The binder covers a largely helical surface of a bacteriophage protein, where a strip of mostly hydrophobic side chains lies beside a neighboring tyrosine and arginine. The target chain shown may be just one domain of that protein.

Target sequence: MITQTQVDEMKRRLKIFHTFEDDHIKSLVEQSYEDIKYRCQDFVVGANVRGTELVYERTRYAYNDALEYFYENFLPQITSFALENMKEVDYEERL

Starting nanobody (VHH) sequence: QVQLQESGGGLVQAGGSLRLSCAASGNLSSIPVMGWYRQAPGKEREFVAAILSDGSTIYADSVKGRFTISRDNAKNTVYLQMNSLKPEDTAVYYCASILDRYWGQGTQVTVSS

In silico complex, binder last:
């Protein structure tokens, strides 16, 4: 669950000082969390440092209309986090 | 929805070599991370090797220096070259699309002492 605390942190990183984009920023942070959760399994945003940084970085790229570059630039970090976190979760066969 | 099919497994003597292949039904170059997992009878599935789209590789400590992962995007195929095989390498080997969280049906590798 994404709270105003995460939205405020994201605004700080984007250097945004107003509130009229808060819903949009919250939506981007939520989309980023769901994507990282899907690829790497669930984690606690705000507590797990590596997962939380990936959520914020994905959000920054998405906010700046550069989302495709996030996956290019952060592929090693996403992969490393996924391999570490998915150790305890089974893959499902897909057809 | 890429499908993965492993091949190349079999019975081999300890110290021997095998080359596993993983054929993808779609465009392999669009899959950011491919890899191999293995599962021995009565044990949990474990990570073996991964190859990222930029060509970099990651290996489990138990296989470093003995196994090499590679890919041929023109053939839509990922390979696992296994050298200096040991009986403890005996397992079903699964090719996986790691960040899309799925794998194929597996291929049996049996290393006799």

Residues are numbered sequentially along each chain, without an antibody numbering scheme. All structures and changes in binding described here come from computation, with nothing measured.

At the start, the binder's Pro32 and Val33 in CDR1 and Leu52 in CDR2 gather around target Leu75, and the latter two also reach target Thr79. Binder Phe47, Ile58 and Ile98 rest against target Leu83. In CDR3, Leu99 meets target Ile78, while Asp100 and Arg101 make backbone hydrogen bonds to target Tyr38 and Arg94, respectively. Framework Tyr37 lies against target Tyr91. Each candidate makes one or two swaps in the parent, the best design so far, and is compared with it.

## Candidate 1: Y102H

The CDR3 swap Y102H is predicted to be neutral. Tyrosine and histidine both only graze target Arg94, so there seems to be little contact to lose or gain. The starting design remains the parent.

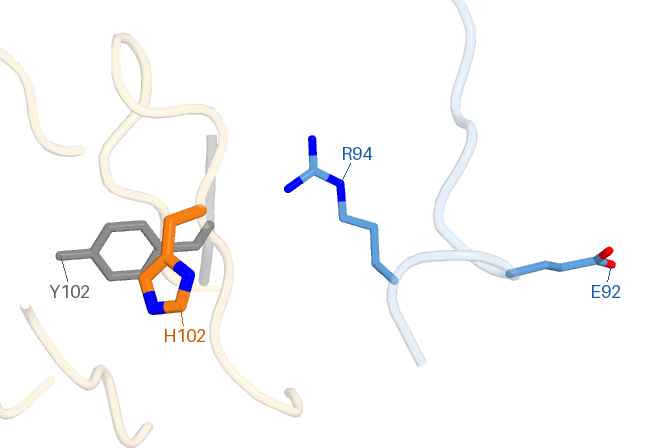
Y102H is shown with the old side chain in gray, the new one in orange and target Glu92 and Arg94 in blue. These views use one predicted model apiece and draw its polar contacts as dashes; the description keeps to bonds found in a majority of the models.

## Candidate 2: V33S and I98L

With V33S in CDR1 and I98L in CDR3, computed binding drops sharply. The parent's Val33 sits against target Leu75 and Thr79, and its Ile98 against target Leu83, but the candidate cannot be placed reliably. Serine gives up hydrophobic surface and leucine moves a branch point; either could spoil the fit.

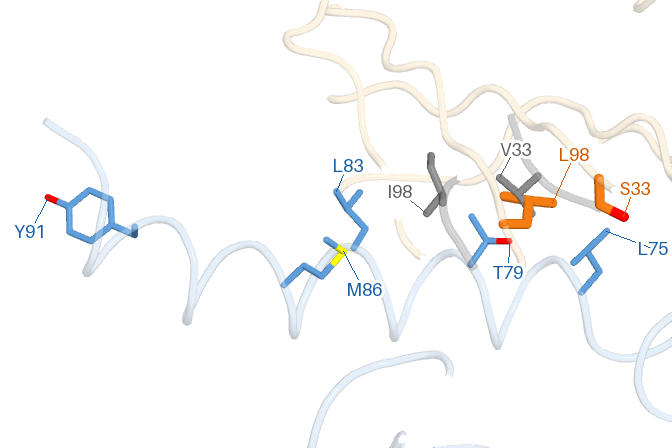
V33S and I98L appear with target Leu75, Thr79, Leu83, Met86 and Tyr91.

## Candidate 3: P32L

The candidate carrying P32L in CDR1 is predicted to bind more tightly. Leucine keeps proline's contact with target Leu75, and elsewhere binder Asp100 gains a salt bridge to target Arg39. A longer hydrophobic side chain and a freer backbone may let the loops settle more comfortably. This candidate becomes the parent.

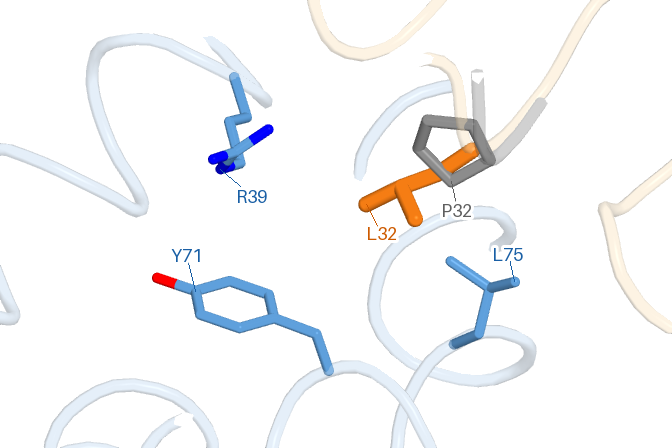
P32L is drawn beside target Arg39, Tyr71 and Leu75.

## Candidate 4: V33I and S53P

Pairing V33I in CDR1 with S53P in CDR2 is expected to hurt badly. Binder Val33 contacts target Leu75 and Thr79, while binder Ser53 just brushes that leucine; after the swaps, no dependable binding arrangement emerges. Isoleucine may fit poorly or proline may distort CDR2, and the two effects cannot be separated.

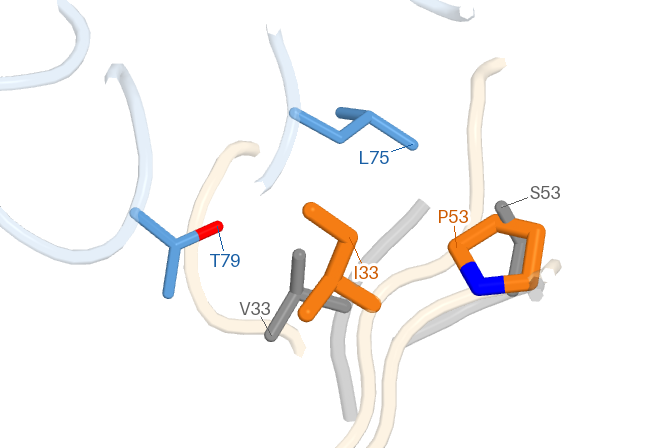
V33I and S53P are shown near target Leu75 and Thr79.

## Candidate 5: L99D

L99D in CDR3 is predicted to be strongly deleterious. The parent's leucine lies against target Ile78, whereas the aspartate variant has no trustworthy placement. A likely reason is the cost of stripping water from a carboxylate to set it against a hydrocarbon side chain.

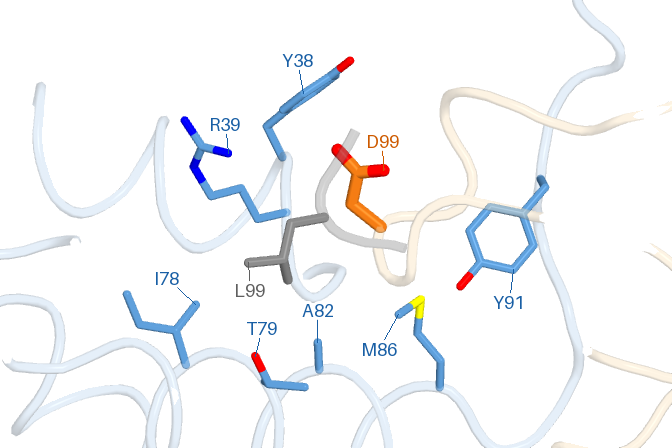
L99D is laid onto the parent's pose, among target residues including Arg39, Ile78, Thr79 and Ala82.

## Candidate 6: I98A and R101L

Together, the CDR3 swaps I98A and R101L send computed binding far down. In the parent, Ile98 contacts target Leu83 and Arg101 leans on target Tyr91; the candidate's position is uncertain. Alanine could leave a hydrophobic gap, and leucine lacks arginine's reach and charge, so both are plausible causes.

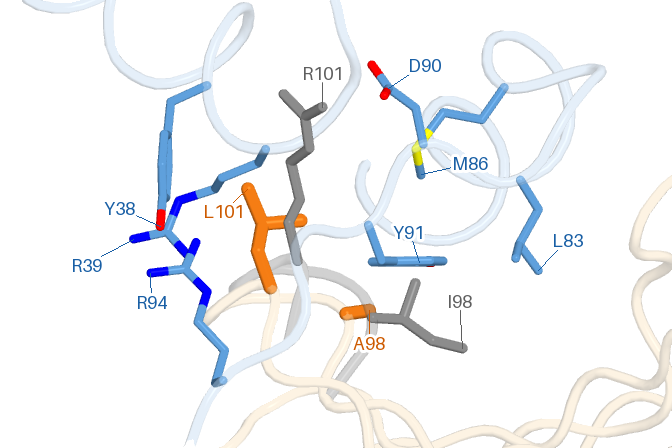
I98A and R101L are overlaid on the parent's pose, with target residues including Leu83, Met86 and Tyr91.

## Candidate 7: S53N and D54S

S53N and D54S in CDR2 leave computed binding about the same. Binder residue 53 still skims target Leu75, and residue 54 has no lasting contact in either form, which may explain the tolerance. The binder shifts and its Trp103 leaves target Tyr91, without an evident net cost. The parent is kept.

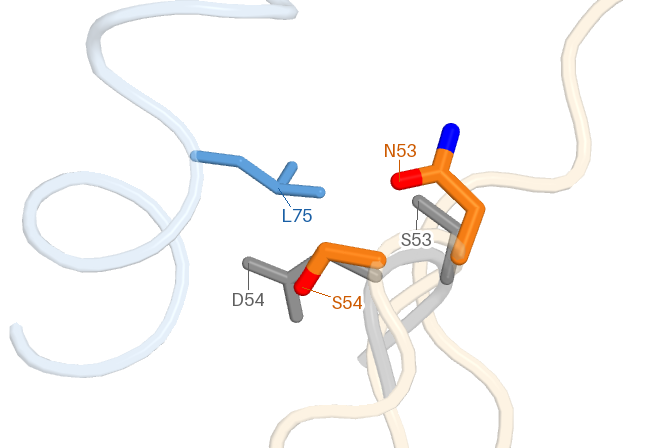
S53N and D54S appear with target Leu75.

## Candidate 8: L99F and Y102V

With L99F and Y102V in CDR3, the nanobody is predicted to bind far more weakly. This parent sets Leu99 against target Ile78 and Tyr102 against target Arg94, but the candidate finds no convincing orientation. Phenylalanine may be too bulky for its site, or valine too short to replace the tyrosine ring.

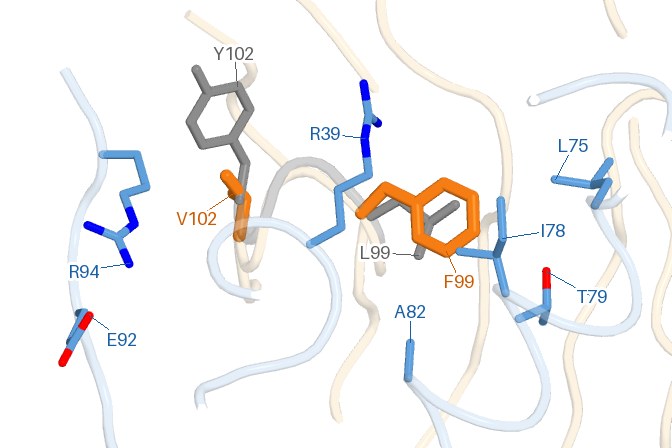
L99F and Y102V are drawn with target residues including Arg39, Ile78 and Arg94.

## Candidate 9: D100V and Y102W

The CDR3 pair D100V and Y102W is expected to hurt. The parent's Asp100 has a backbone hydrogen bond to target Tyr38 and a salt bridge to target Arg39, and its Tyr102 contacts target Arg94. The new contacts cannot be assigned with confidence. Valine cannot form the salt bridge, although the larger tryptophan may also contribute.

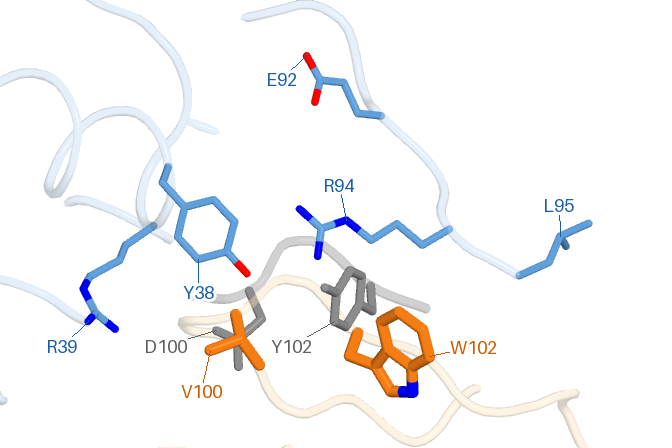
D100V and Y102W are shown with target Tyr38, Arg39, Glu92, Arg94 and Leu95.

## Candidate 10: D100K

Reversing a CDR3 charge with D100K lowers computed binding. The backbone hydrogen bond to target Tyr38 survives, but the salt bridge gives way to a positive charge near target Arg39. Binder Leu99 gains contact with that arginine, evidently too little to compensate. This single swap suggests that the negative charge itself matters.

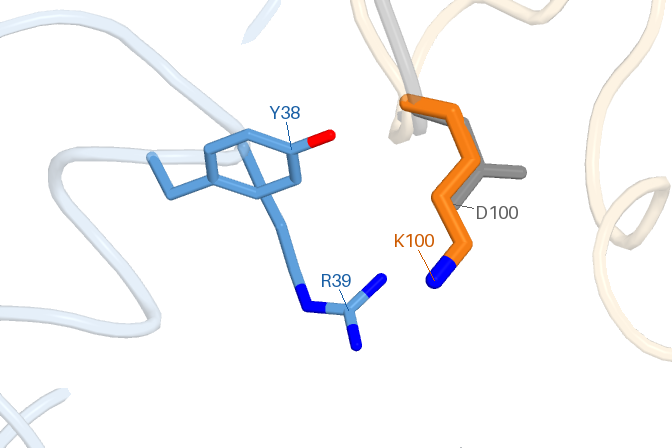
D100K appears beside target Tyr38 and Arg39.

## Candidate 11: L32I

L32I in CDR1 is predicted to be deleterious. Both isomers contact target Leu75, though isoleucine's branch next to the backbone may suit the loop less well. Binder Trp103 loses target Tyr91, but that also happens in neutral candidate 7, so the contacts do not clearly explain the result.

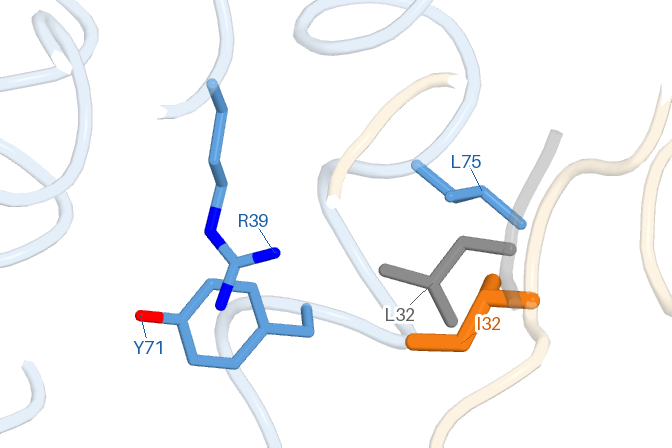
L32I is drawn with target Arg39, Tyr71 and Leu75.

## Candidate 12: S53M

After S53M in CDR2, computed binding is essentially unchanged. Methionine, like serine, makes only glancing contact with target Leu75. Elsewhere, binder Tyr37, Glu44 and Leu99 gain contacts with target Met86, Tyr91 and Arg39, respectively. Binder Ile58 and Trp103 lose theirs with target Leu83 and Tyr91, and binder Asp100 loses its hydrogen bond to target Tyr38. These changes may roughly cancel, and the parent stays.

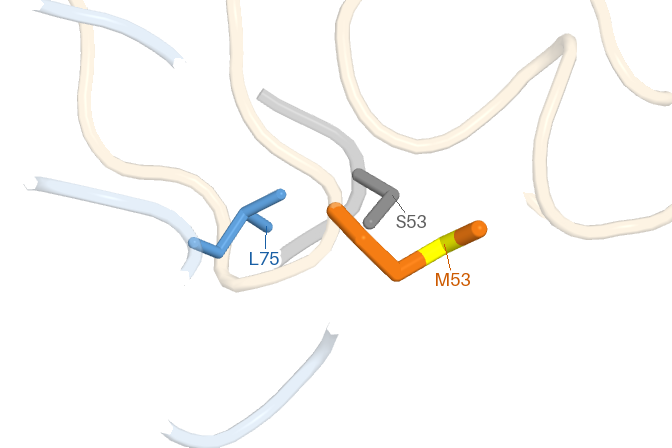
S53M is shown next to target Leu75.

## Candidate 13: D100I and R101I

Making both D100I and R101I in CDR3 is expected to hurt greatly. The parent's Asp100 engages target Tyr38 and Arg39, and its Arg101 meets target Tyr91; how the candidate would sit is unresolved. Adjacent isoleucines rule out the aspartate's salt bridge and may also reshape the loop.

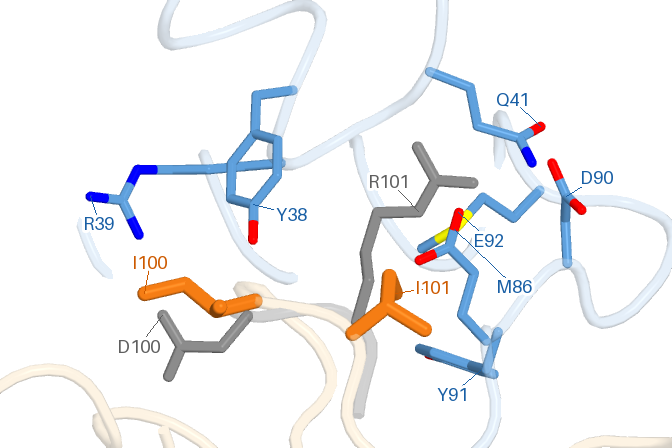
D100I and R101I are laid onto the parent's pose, with target residues including Tyr38, Arg39 and Tyr91.

## Candidate 14: L32N and L99I

With L32N in CDR1 and L99I in CDR3, computed binding falls steeply. The parent's two leucines contact target Leu75 and Ile78, respectively, and without them no reliable complex is modelled. Asparagine brings a polar amide to a hydrophobic contact, while isoleucine changes the shape of another. Either or both may be responsible.

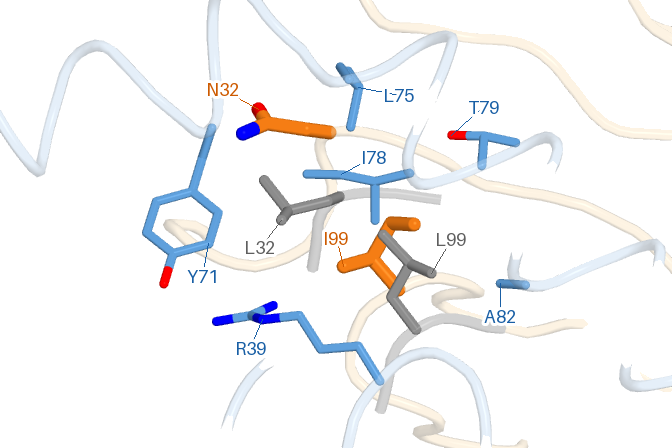
L32N and L99I appear among target residues including Tyr71, Leu75 and Ile78.

## Candidate 15: V33L and D54N

Combining V33L in CDR1 with D54N in CDR2 is predicted to be beneficial. Binder Leu33 keeps valine's contact with target Thr79 but gives up target Leu75, while binder residue 54 still has no steady partner. The nanobody shifts: its Phe47 gains target Met86, and its Ile58 and Trp103 leave target Leu83 and Tyr91. The longer leucine may reseat the binder, though removing the aspartate's charge could also matter. Both swaps pass into the new parent.

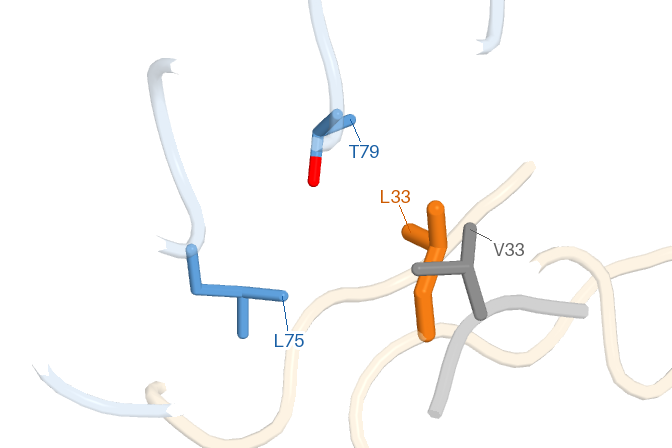
V33L is shown with target Leu75 and Thr79.

## Candidate 16: L32R and D100N

The candidate with L32R in CDR1 and D100N in CDR3 is predicted to bind much more weakly. The parent's Leu32 now spans target Tyr71, Glu72 and Leu75, and its Asp100 still engages target Tyr38 and Arg39. The candidate has no well-defined placement. Arginine may suit the leucine's site poorly despite the nearby glutamate, and asparagine lacks the charge for a salt bridge.

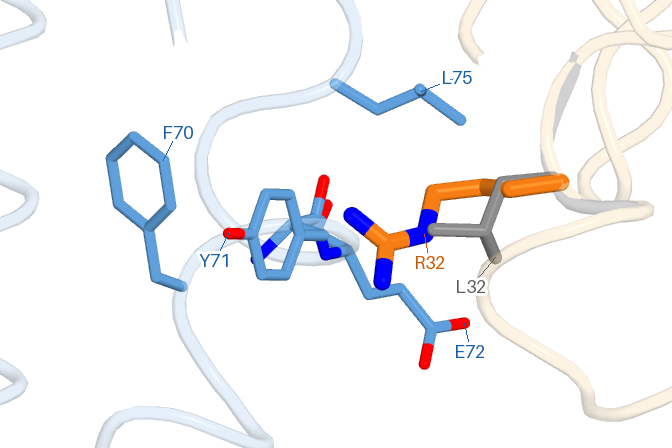
L32R is overlaid on the parent's pose beside target Phe70, Tyr71, Glu72 and Leu75.

## Candidate 17: S53F and R101V

S53F in CDR2 and R101V in CDR3 are together predicted to be highly deleterious. The parent's Ser53 lightly touches target Glu72 and Leu75. Its Arg101 donates a hydrogen bond to the backbone of target Tyr38, while lying near the like charge of target Arg94. The candidate's contacts are uncertain. Valine removes that repulsion but cannot make a side-chain hydrogen bond, and phenylalanine may crowd the interface edge.

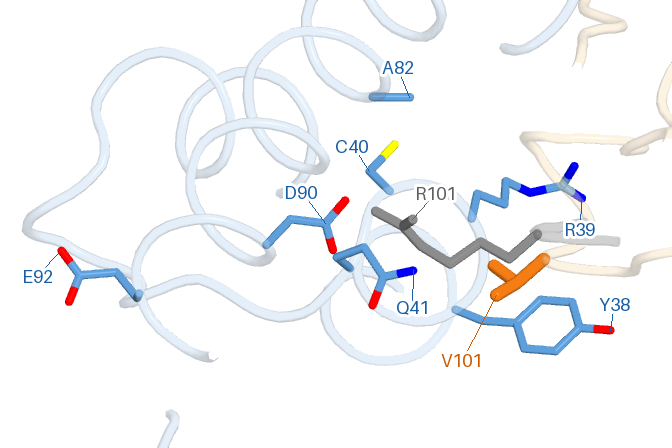
R101V is drawn with target residues including Tyr38, Arg39, Asp90 and Glu92.

## Candidate 18: S29V and S53M

With S29V in CDR1 and S53M in CDR2, computed binding goes up. Binder Ser29 scarcely reaches target Arg39, whereas Val29 settles against target Tyr71. Binder Met53 only grazes target Leu75, and binder Arg101 is no longer close to target Arg94. Since S53M alone is neutral in candidate 12, valine's hydrophobic contact is the likelier cause, although that comparison involves a different parent. Both swaps are carried forward.

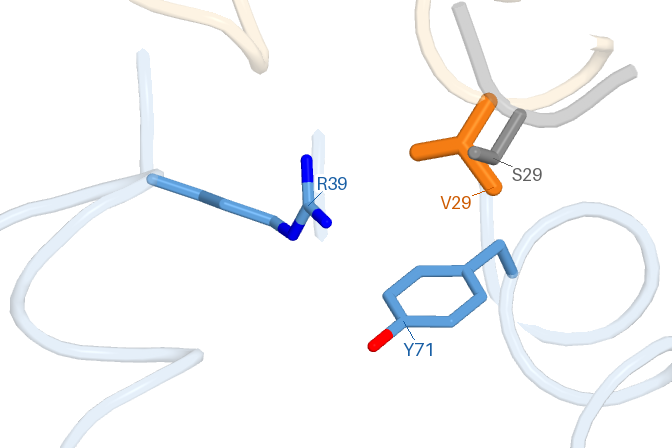
S29V appears with target Arg39 and Tyr71.

## Candidate 19: S56T

S56T in CDR2 is expected neither to help nor to hurt. Neither serine nor threonine keeps a contact with the target, so the added methyl group probably has nothing to act on. The parent is retained.

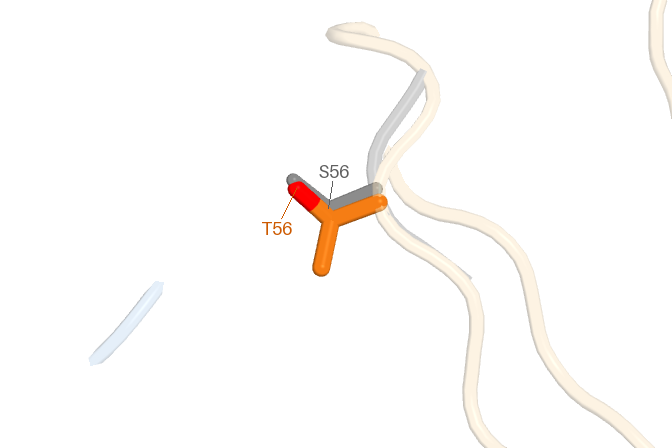
S56T is shown with no target residue close enough to draw.

## The resulting design

Candidate 18 is the best design overall, carrying S29V, P32L, V33L, S53M and D54N. It is predicted to bind far more tightly than the starting nanobody, with moderate confidence in the modelled interface.

Final sequence: QVQLQESGGGLVQAGGSLRLSCAASGNLVSILLMGWYRQAPGKEREFVAAILMNGSTIYADSVKGRFTISRDNAKNTVYLQMNSLKPEDTAVYYCASILDRYWGQGTQVTVSS

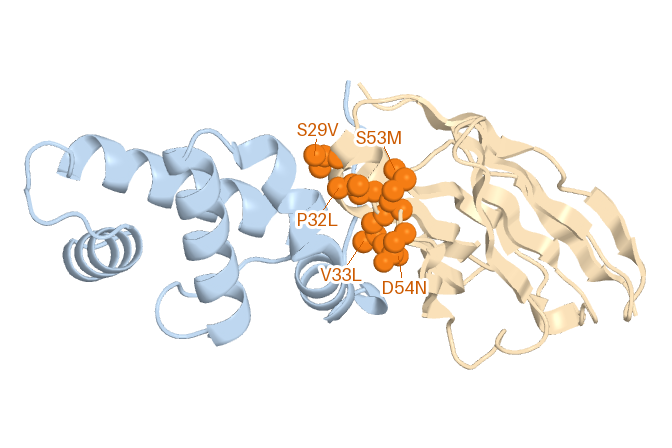
The whole final complex shows the target in pale blue and the binder in pale orange, with side chains that differ from the start as orange spheres.

## What the target wants from a binder

The predictions favor well-fitted aliphatic side chains along the target's helical strip. Binder Val29 and Leu32 share target Tyr71, binder Leu32 and Leu52 cover target Leu75, and binder Leu33 and Leu52 meet target Thr79. In CDR3, Ile98 covers target Leu83, and Leu99 contacts target Ile78 and Arg39, with a backbone hydrogen bond to the latter. The framework aromatics Tyr37 and Phe47 rest on target Met86, though neither they nor Leu52 are varied here. Shape appears to matter along with hydrophobicity, since leucine is favored over both proline and isoleucine at binder position 32.

Beside the strip, the predictions favor aspartate at binder position 100, pairing with target Arg39, and disfavor lysine there or aspartate at position 99. Every candidate that replaces binder Ile98 or Arg101, or puts a polar residue at position 32 or 33, is predicted to bind far more weakly, although each carries a second swap. Binder positions 53, 54 and 56 make little contact and tolerate several substitutions, but proline and phenylalanine at 53 appear only in strongly disfavored pairs and call for caution.